# A minibinder against high-potential iron-sulfur protein isozyme 1

Target, from *Ectothiorhodospira mobilis*: AEKLEESSAEAKALSYVHDATTSGHDSYQEGQKCINCLLYTDPSQEEWGGCAVFPGKLVNANGWCTAYVARG

Starting binder, 94 residues: SLMIRQLKVLLRELQRYYREHLSGEDVKKDVLRVAHKLARVLKNRKPEFSRIVLRMARMLKKTDDPVVIRMIIKSLIAIAKVLIENLEREEAAN

Predicted structure:
């Protein structure tokens, strides 16, 4: 699978960034990142992994988007 | 359980509207209705998920961009699927 591009229409639609700490989105809260998101497919993938919202693409484990929900 | 059955009904509706959206149909009003139902089902037991669903609904209301609409529907589907899976595991464990 190829890496999701921040410039892609799909990434922009959900304000996805590769580095959560660079997000300027009002909904972002410190500590949130793909690897601790419920929708991140396999938390053992510590650098790039799958996300249920971006099938066929890899997201950065340290990334973030507006669909973020804590794994718990 | 009633919650799981309700979530499965809403998931099937979202999957149908997703297909209709890909076919060029205007599903915005329908998806908003389903999103609000989903948020109500989740409000008491899964309030953090209810809040995310309401965020998706607010984003949906403000856009006419078909790519944004598509990604919002996909997000709602993904959330519903994972919730159903988690709730089924919780019930099987108890």
């Amino acid at each position: 699978a190829e890496k999701l591009e921040e410039s892609s229409a799909e990434a922009k639609a959900l304000s996805y960034v590769h580095d959560a700490t660079t997000s300027g989105h009002d909904s972002y809260q410190e500590g949130q990142k793909c690897i601790n998101c419920l929708l991140y497919t396999d938390p053992s993938q510590e650098e790039w992994g799958g996300c249920a919202v971006f099938p066929g693409k890899l997201v950065n484990a340290n990334g973030w988007c507006t669909a973020y929900v804590a794994r718990g | 359980s009633l919650m799981i059955r309700q979530l499965k009904v809403l998931l099937r509706e979202l999957q149908r509207y997703y297909r209709e959206h890909l076919s060029g149909e205007d599903v915005k009003k329908d998806v908003l209705r389903v999103a609000h139902k989903l948020a109500r089902v989740l409000k008491n037991r899964k309030p953090e998920f209810s809040r995310i669903v309401l965020r998706m609904a607010r984003m949906l209301k403000k856009t006419d961009d078909p790519v944004v609409i598509r990604m919002i529907i996909k997000s709602l589907i993904a959330i519903a699927k994972v919730l159903i899976e988690n709730l089924e595991r919780e019930e099987a464990a108890n």

The site combined a helical patch of the target (Ala9, Glu10, Ala13 and Leu14) with its loops around Ser27, Leu38 and Leu39, Ala52 to Pro55, and Thr66 to Gly72. In the starting binder, helix 3 lay mainly along the last of these loops, while helix 4 ran from the helical patch to the paired leucines.

All structures and binding outcomes here were computed, not measured. Each mutant was built on, and compared with, the working design, meaning the best one up to that point. Below, residues belong to the binder unless identified as the target's.

## Helix 3 and the center of helix 4

The mutant carrying Phe49Trp, Met71Ile and Ala78Met was predicted to bind far more loosely than the starting design. Met71 had nestled among target Glu10, Ala13, Leu14 and Phe54, while Phe49 and Ala78 had met nonpolar loop residues. Branching at 71 or added bulk at 49 and 78 may have spoiled the fit, but the mutant could not be placed reliably enough to tell.

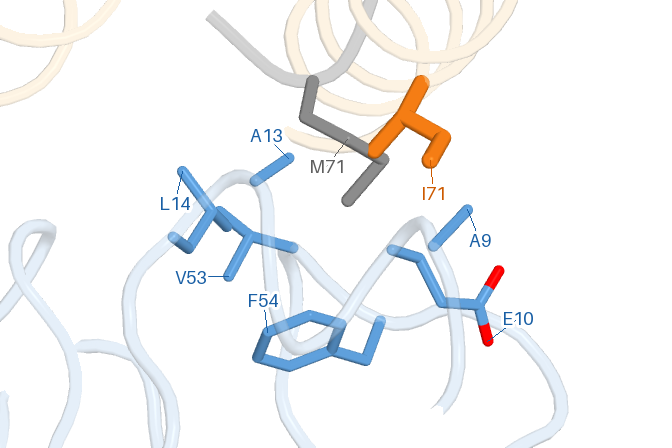
Met71Ile, with the old side chain in gray, the new one in orange, and target Ala9, Glu10, Ala13, Leu14, Val53 and Phe54 in blue. Here and below, any dashes link polar atoms that lie close in one sampled model; the discussion ignores those that don't recur across predictions.

With Arg55Thr, Val67Lys and Met71Asn, the modelled interaction lost a great deal of strength. Arg55 had hydrogen-bonded to target Ser27 and the backbone of target Thr66 and Tyr68, and Val67 had rested on target Ala9. No trustworthy arrangement emerged, although shortening the arginine and making nonpolar contact residues polar were both plausible costs.

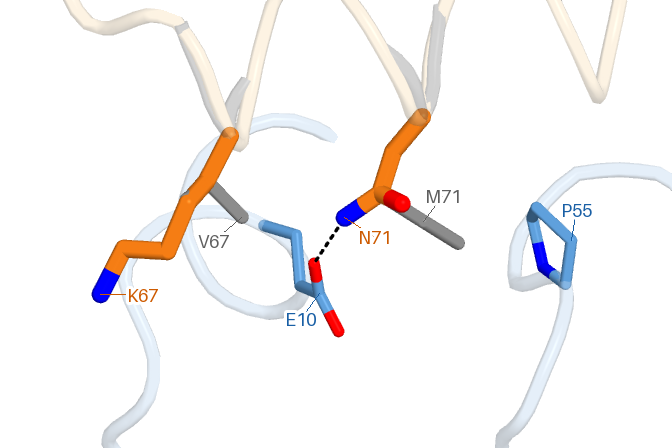
Met71Asn and Val67Lys near target Glu10 and Pro55, with the old binder laid onto the new pose.

The predicted affinity of the Ile52Met, Arg55Tyr and Met56Gln mutant came out behind the starting design. Met52 reached target Ala67 as well as Val69, and Gln56 hydrogen-bonded to the backbone of target Thr66. However, Tyr55 leaned on target Ser27 without the arginine's hydrogen bonds, and Lys74 left target Pro55. The new contacts apparently did not make up for what was lost.

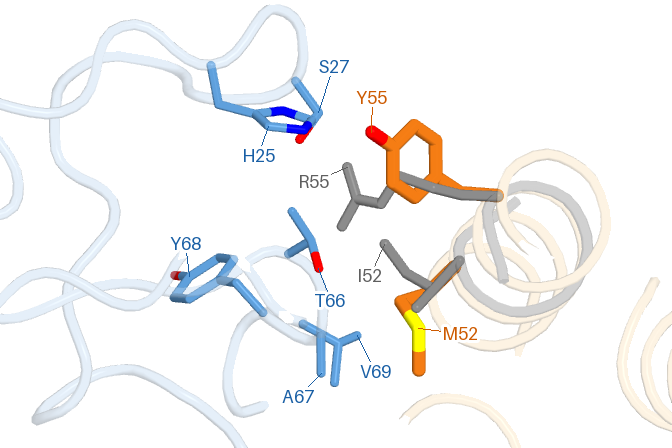
Arg55Tyr and Ile52Met beside target His25, Ser27 and Thr66 to Val69.

Ile52Tyr, Val68Met and Met71Tyr gave a binder expected to be far looser than the starting design. All three mutations enlarged side chains already in contact with the target, Ile52 at its Val69, Val68 at its Ala13 and Met71 across its helical patch. Crowding was a reasonable guess, but there was no dependable pose to check it against.

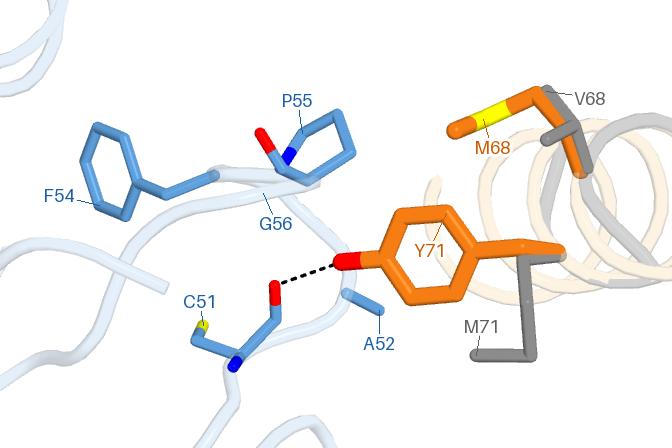
Met71Tyr and Val68Met near target Cys51, Ala52 and Phe54 to Gly56, with the old binder superimposed on the new pose.

## The target's Glu10 and the loop surface

The interaction made by the Glu48Asn and Lys74Arg mutant gained greatly in predicted strength, and this became the working design. Lys74 had simply lain against target Pro55. Arg74 kept that contact, formed a salt bridge with target Glu10 and hydrogen-bonded to the backbone of target Val53. Arginine's broad guanidinium group can serve a carboxylate and a carbonyl at once, making it the likelier contributor. Asn48 only grazed target Val69, where Glu48 had made no lasting contact, but removing that charge may also have helped.

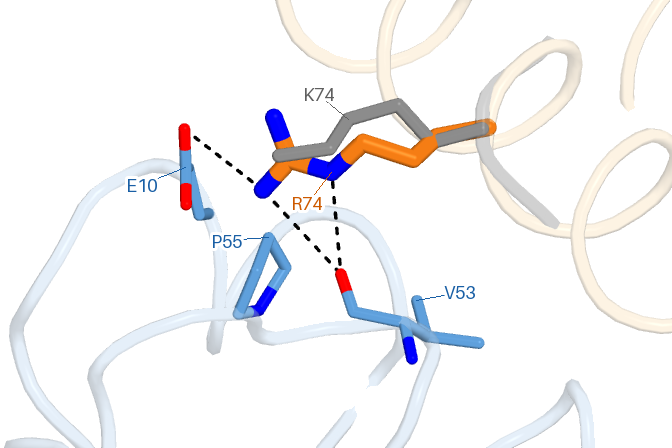
Lys74Arg with target Glu10, Val53 and Pro55.

For Ile52Lys, Arg70Met and Asn86Glu, computed affinity came out ahead of the working design, and all three were carried forward. Ile52 had touched only target Val69, whereas Lys52 lay along target Ala67 and Val69 and hydrogen-bonded to the backbone of target Thr66 and Tyr68. Lysine's nonpolar stem and charged tip seemed well matched to this loop. Met70 gave up a salt bridge but stayed against target Glu10, and position 86 remained marginal. The gain came even though Arg55 lost its hydrogen bonds to target Ser27 and Thr66.

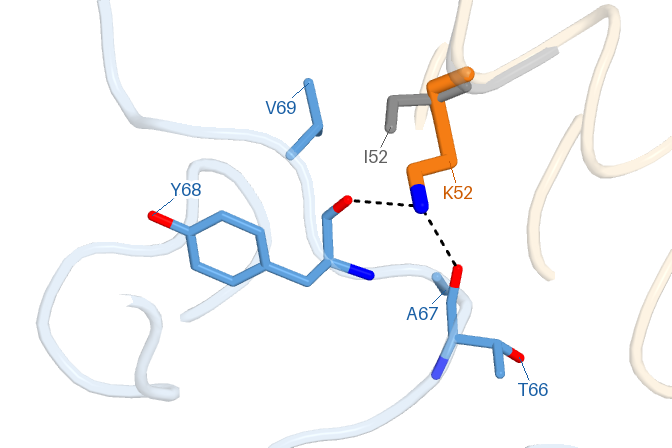
Ile52Lys alongside target Thr66, Ala67, Tyr68 and Val69.

The Met59Glu, Ser75Tyr and Ala78Asp mutant was predicted to be far looser than the working design. Met59 had contacted target Thr66, Ser75 had sat just off target Leu14, Val53 and Ala67, and Ala78 had met target Leu39 and Ala52. A large ring at 75 or a carboxylate at 78 would probably fit this close, nonpolar surface poorly, though the mutant's placement was too uncertain to show it.

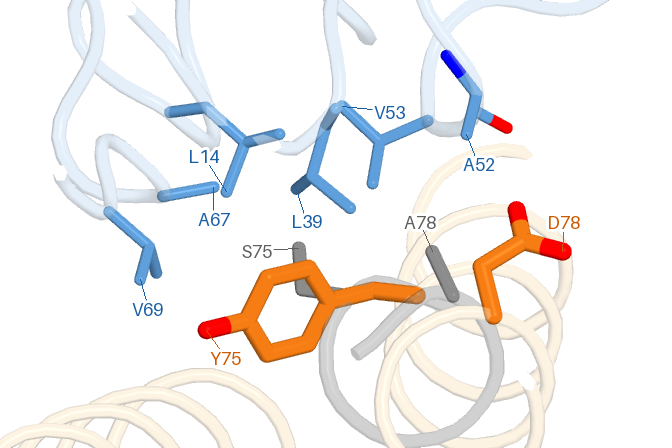
Ser75Tyr and Ala78Asp among target Leu14, Leu39, Ala52, Val53, Ala67 and Val69.

With Phe49Ala, Met56Leu and Leu83Val, the modelled interaction gained strength, and the mutant became the working design. Ala49 surrendered most of the ring's contact with target Leu38 and Val69, while Leu56 and Val83 only brushed the target. The new contacts appeared nearby: Asn48 hydrogen-bonded to the backbone of target Ala70, and Lys52 settled against target Thr66 and Tyr68. Together, the mutations may have let helix 3 sit better on the loop.

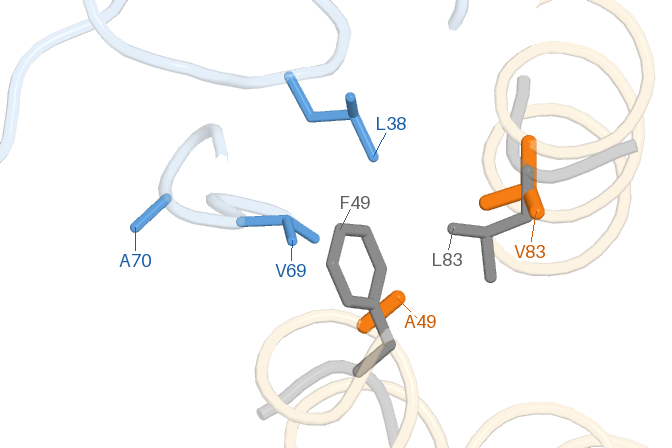
Phe49Ala and Leu83Val with target Leu38, Val69 and Ala70.

The predicted affinity of the Met71Ile and Arg74Ile mutant fell far behind the working design. Ile71 still met the helical patch but no longer reached target Phe54. Ile74 touched target Val53, yet could supply neither the hydrogen bond to its backbone nor the salt bridge to target Glu10. Asn48, Met59 and Met70 lost contacts too. Shorter reach and missing polar groups probably both mattered, although their shares could not be separated.

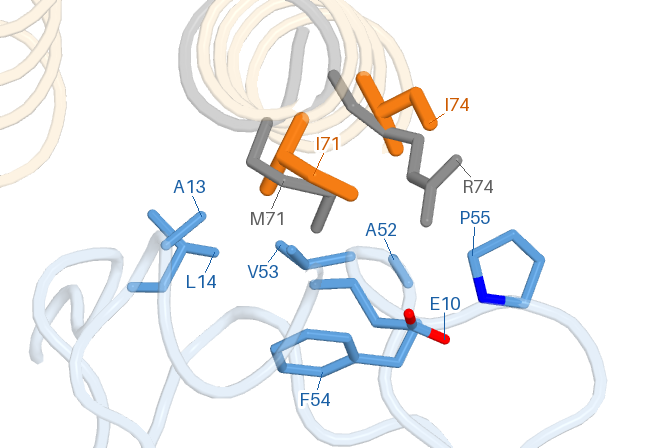
Met71Ile and Arg74Ile with target Glu10, Ala13, Leu14 and Ala52 to Pro55.

## The paired leucines and the helical patch

Asn48Ser, Met59Leu and Val82Met gave a binder expected to be on par with the working design, which was retained. Met82 added target Ala52 to valine's contacts with the paired leucines, and Arg55 found a salt bridge with target Asp26. Meanwhile, Ser48 lacked the hydrogen bond to target Ala70 and Leu59 drew back from target Thr66, so gains and losses may have cancelled.

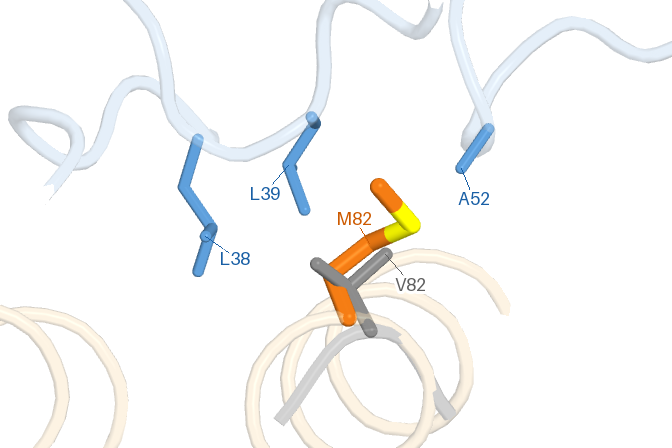
Val82Met beside target Leu38, Leu39 and Ala52.

The Val68Lys and Lys81Glu mutant kept the predicted strength of the working design. Lys68 rested on target Ala13 as valine had, presumably through its hydrocarbon stem. Position 81 made no lasting target contact with either charge, consistent with its tolerating the reversal.

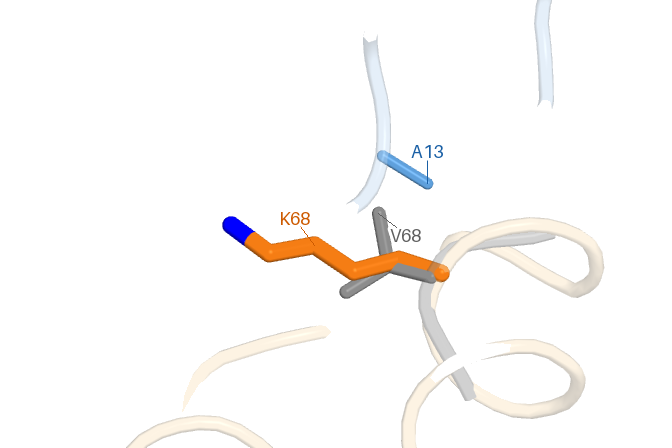
Val68Lys next to target Ala13.

For Val67Ile, Val82Ile and Val83Ile, computed affinity came out even. Ile67 stayed on target Ala9, Ile82 stayed on the paired leucines, and Ile83 made fuller contact with target Leu38. These positions evidently had room for an extra carbon, but the added bulk brought no net benefit.

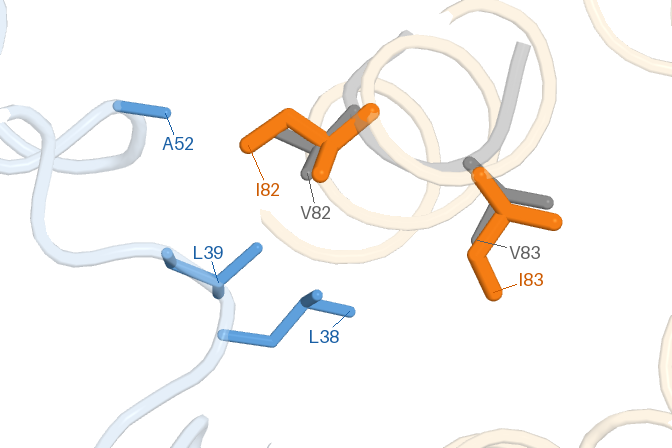
Val82Ile and Val83Ile with target Leu38, Leu39 and Ala52.

The Leu10Ala, Leu32Ile and Met59Arg mutant was predicted to bind about as tightly as the working design. Positions 10 and 32, in helices 1 and 2, did not engage the target. Arg59 exchanged methionine's contact with target Thr66 for a hydrogen bond to the backbone of target Ala13, a gain perhaps offset by contacts lost at Asn48 and Lys52.

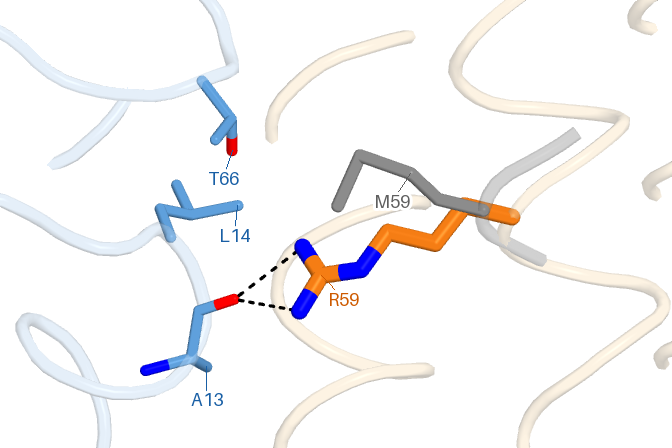
Met59Arg with target Ala13, Leu14 and Thr66.

## The target's Ser27 and the rim of the site

With Arg55Gln, Glu85Asp and Glu86Gln, the modelled interaction held its strength. Arg55 had leaned on target Ser27, whereas Gln55 only skimmed target Ser27 and Thr66. Position 85 stayed clear of the target and 86 remained at the edge of target Leu38. Arginine at 55 thus appeared dispensable in this design, possibly because Lys52 now engaged the loop backbone.

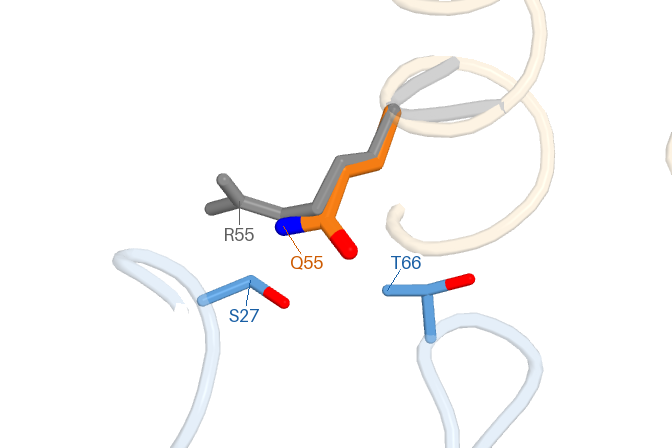
Arg55Gln near target Ser27 and Thr66.

Set against the working design, the Asn48Lys and Val83Ile mutant came out level in predicted affinity. Lys48 traded the hydrogen bond to target Ala70 for glancing contacts along target Val69 to Gly72, while Ile83 closed on target Leu38. Either that bond was worth little or the added packing compensated.

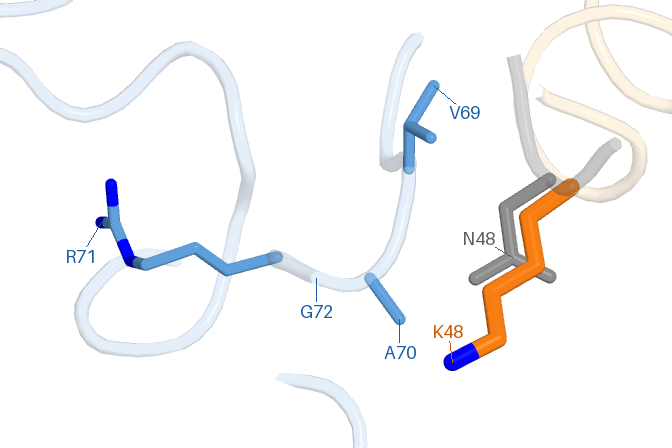
Asn48Lys beside target Val69, Ala70, Arg71 and Gly72.

Val68Met and Met70His produced a binder computed to be on par with the working design. Met68 had only slight contact with target Ala13, as did His70 with target Glu10, where their predecessors had sat more firmly. Close packing there seemed inessential, though new contacts elsewhere, including a salt bridge from Arg55 to target Asp26, could have hidden a cost.

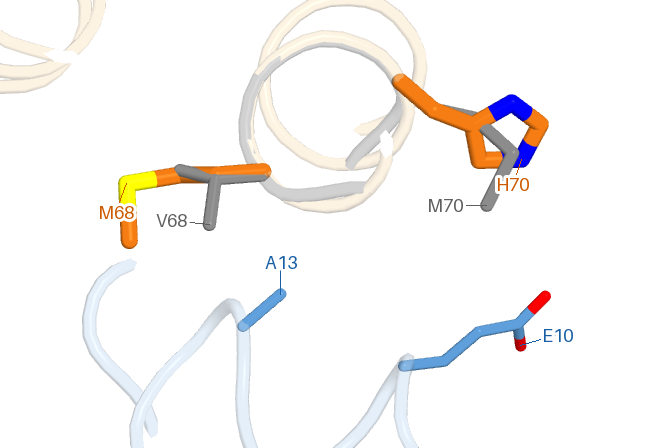
Val68Met and Met70His with target Glu10 and Ala13.

The interaction made by the Ala49Tyr, Ile79Met and Glu86Asn mutant kept its predicted strength. Tyr49 reached well beyond alanine, contacting target Leu38, Val69 and Gly72 and hydrogen-bonding to that glycine's backbone. Met79 retained target Leu39 but lost target Val69, and Asn86 stayed peripheral. A ring could therefore be accommodated at 49, which argued against any strict need for a small residue there.

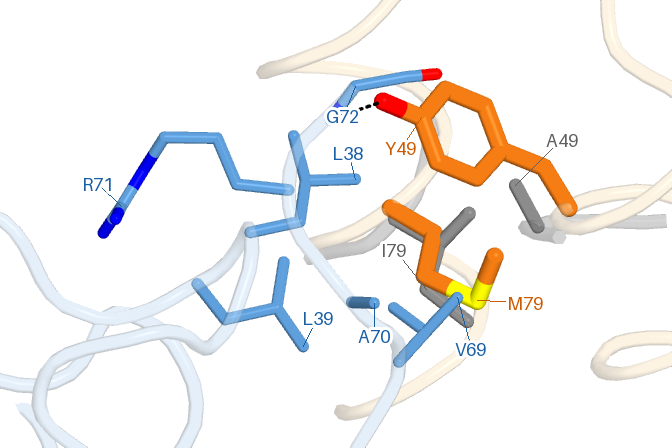
Ala49Tyr and Ile79Met with target Leu38, Leu39 and Val69 to Gly72.

For Val83Ile and Glu86Ile, modelled affinity came out even. Ile83 again met target Leu38 more fully than valine, while Ile86 hardly reached it, much like glutamate. Arg74 lost its hydrogen bond to target Val53 but kept its salt bridge, suggesting that the backbone bond was not indispensable.

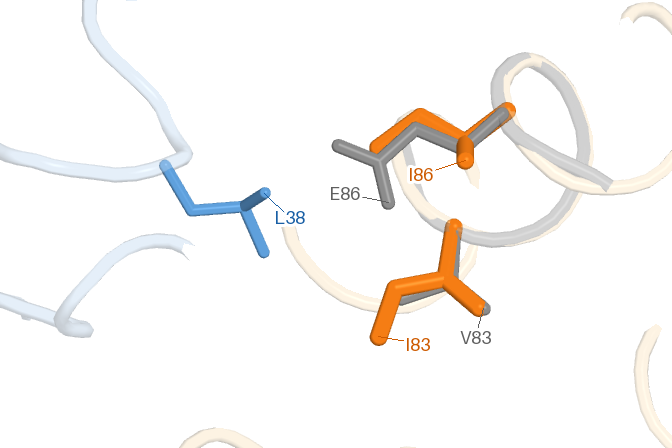
Val83Ile and Glu86Ile near target Leu38.

The Arg55Glu and Val68Lys mutant was expected to bind about as well as the working design. Glu55 hydrogen-bonded to target Ser27, where arginine had only rested, and Lys68 eased away from target Ala13. A serine hydroxyl can donate as well as accept hydrogen bonds, which may explain why either charge was tolerated at 55.

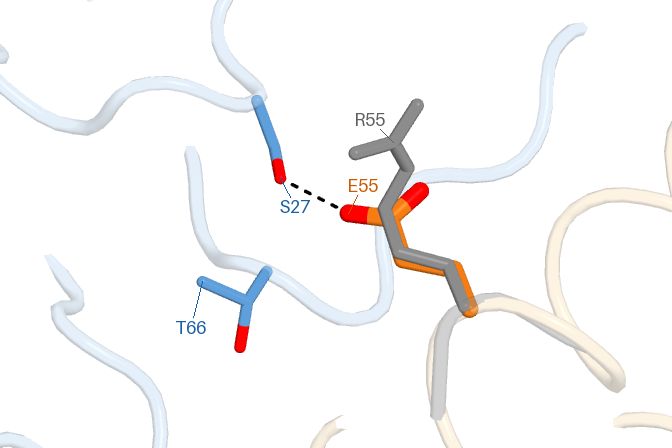
Arg55Glu with target Ser27 and Thr66.

## The interface as a whole

The best design of the series carried Glu48Asn, Phe49Ala, Ile52Lys, Met56Leu, Arg70Met, Lys74Arg, Leu83Val and Asn86Glu, and was predicted to bind far more tightly than the starting design.

Its sequence: SLMIRQLKVLLRELQRYYREHLSGEDVKKDVLRVAHKLARVLKNRKPNASRKVLRLARMLKKTDDPVVIMMIIRSLIAIAKVVIEELEREEAAN

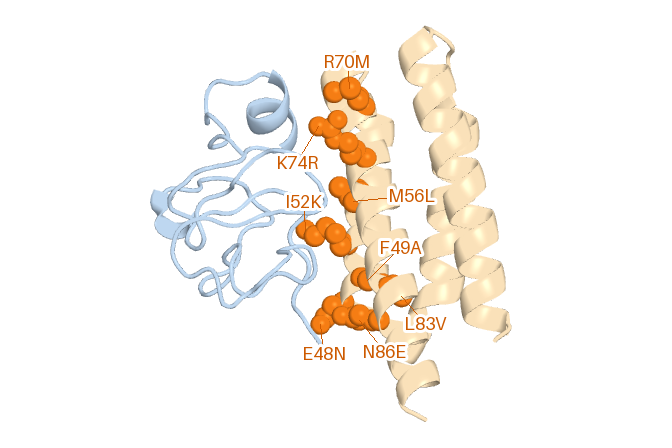
The whole final complex, with the target in pale blue, the binder in pale orange and the side chains that differ from the start as orange spheres.

The predictions favored an interface carried by long side chains at 52, 71 and 74. Lysine at 52 combined packing and backbone hydrogen bonds along target Thr66 to Val69. Flexible, nonpolar methionine at 71 spanned the helical patch and target Phe54, and arginine at 74 linked target Glu10 to the backbone of target Val53. None was mutated alone, so their importance was inferred from contacts and from grouped mutations.

Around them, the favored design kept small residues at 75 and 78 and aliphatic ones at 79 and 82, facing the target's nonpolar loops. Positions 48, 55, 68, 83 and 86 accepted several substitutions with little predicted change, and extra contacts at the rim did not reliably add strength.

The predictions argued most strongly against replacing Met71, since every mutant with isoleucine, asparagine or tyrosine there fared far worse. They also disfavored the combinations that removed the charged group at 74 or brought bulk and negative charge to 75 and 78.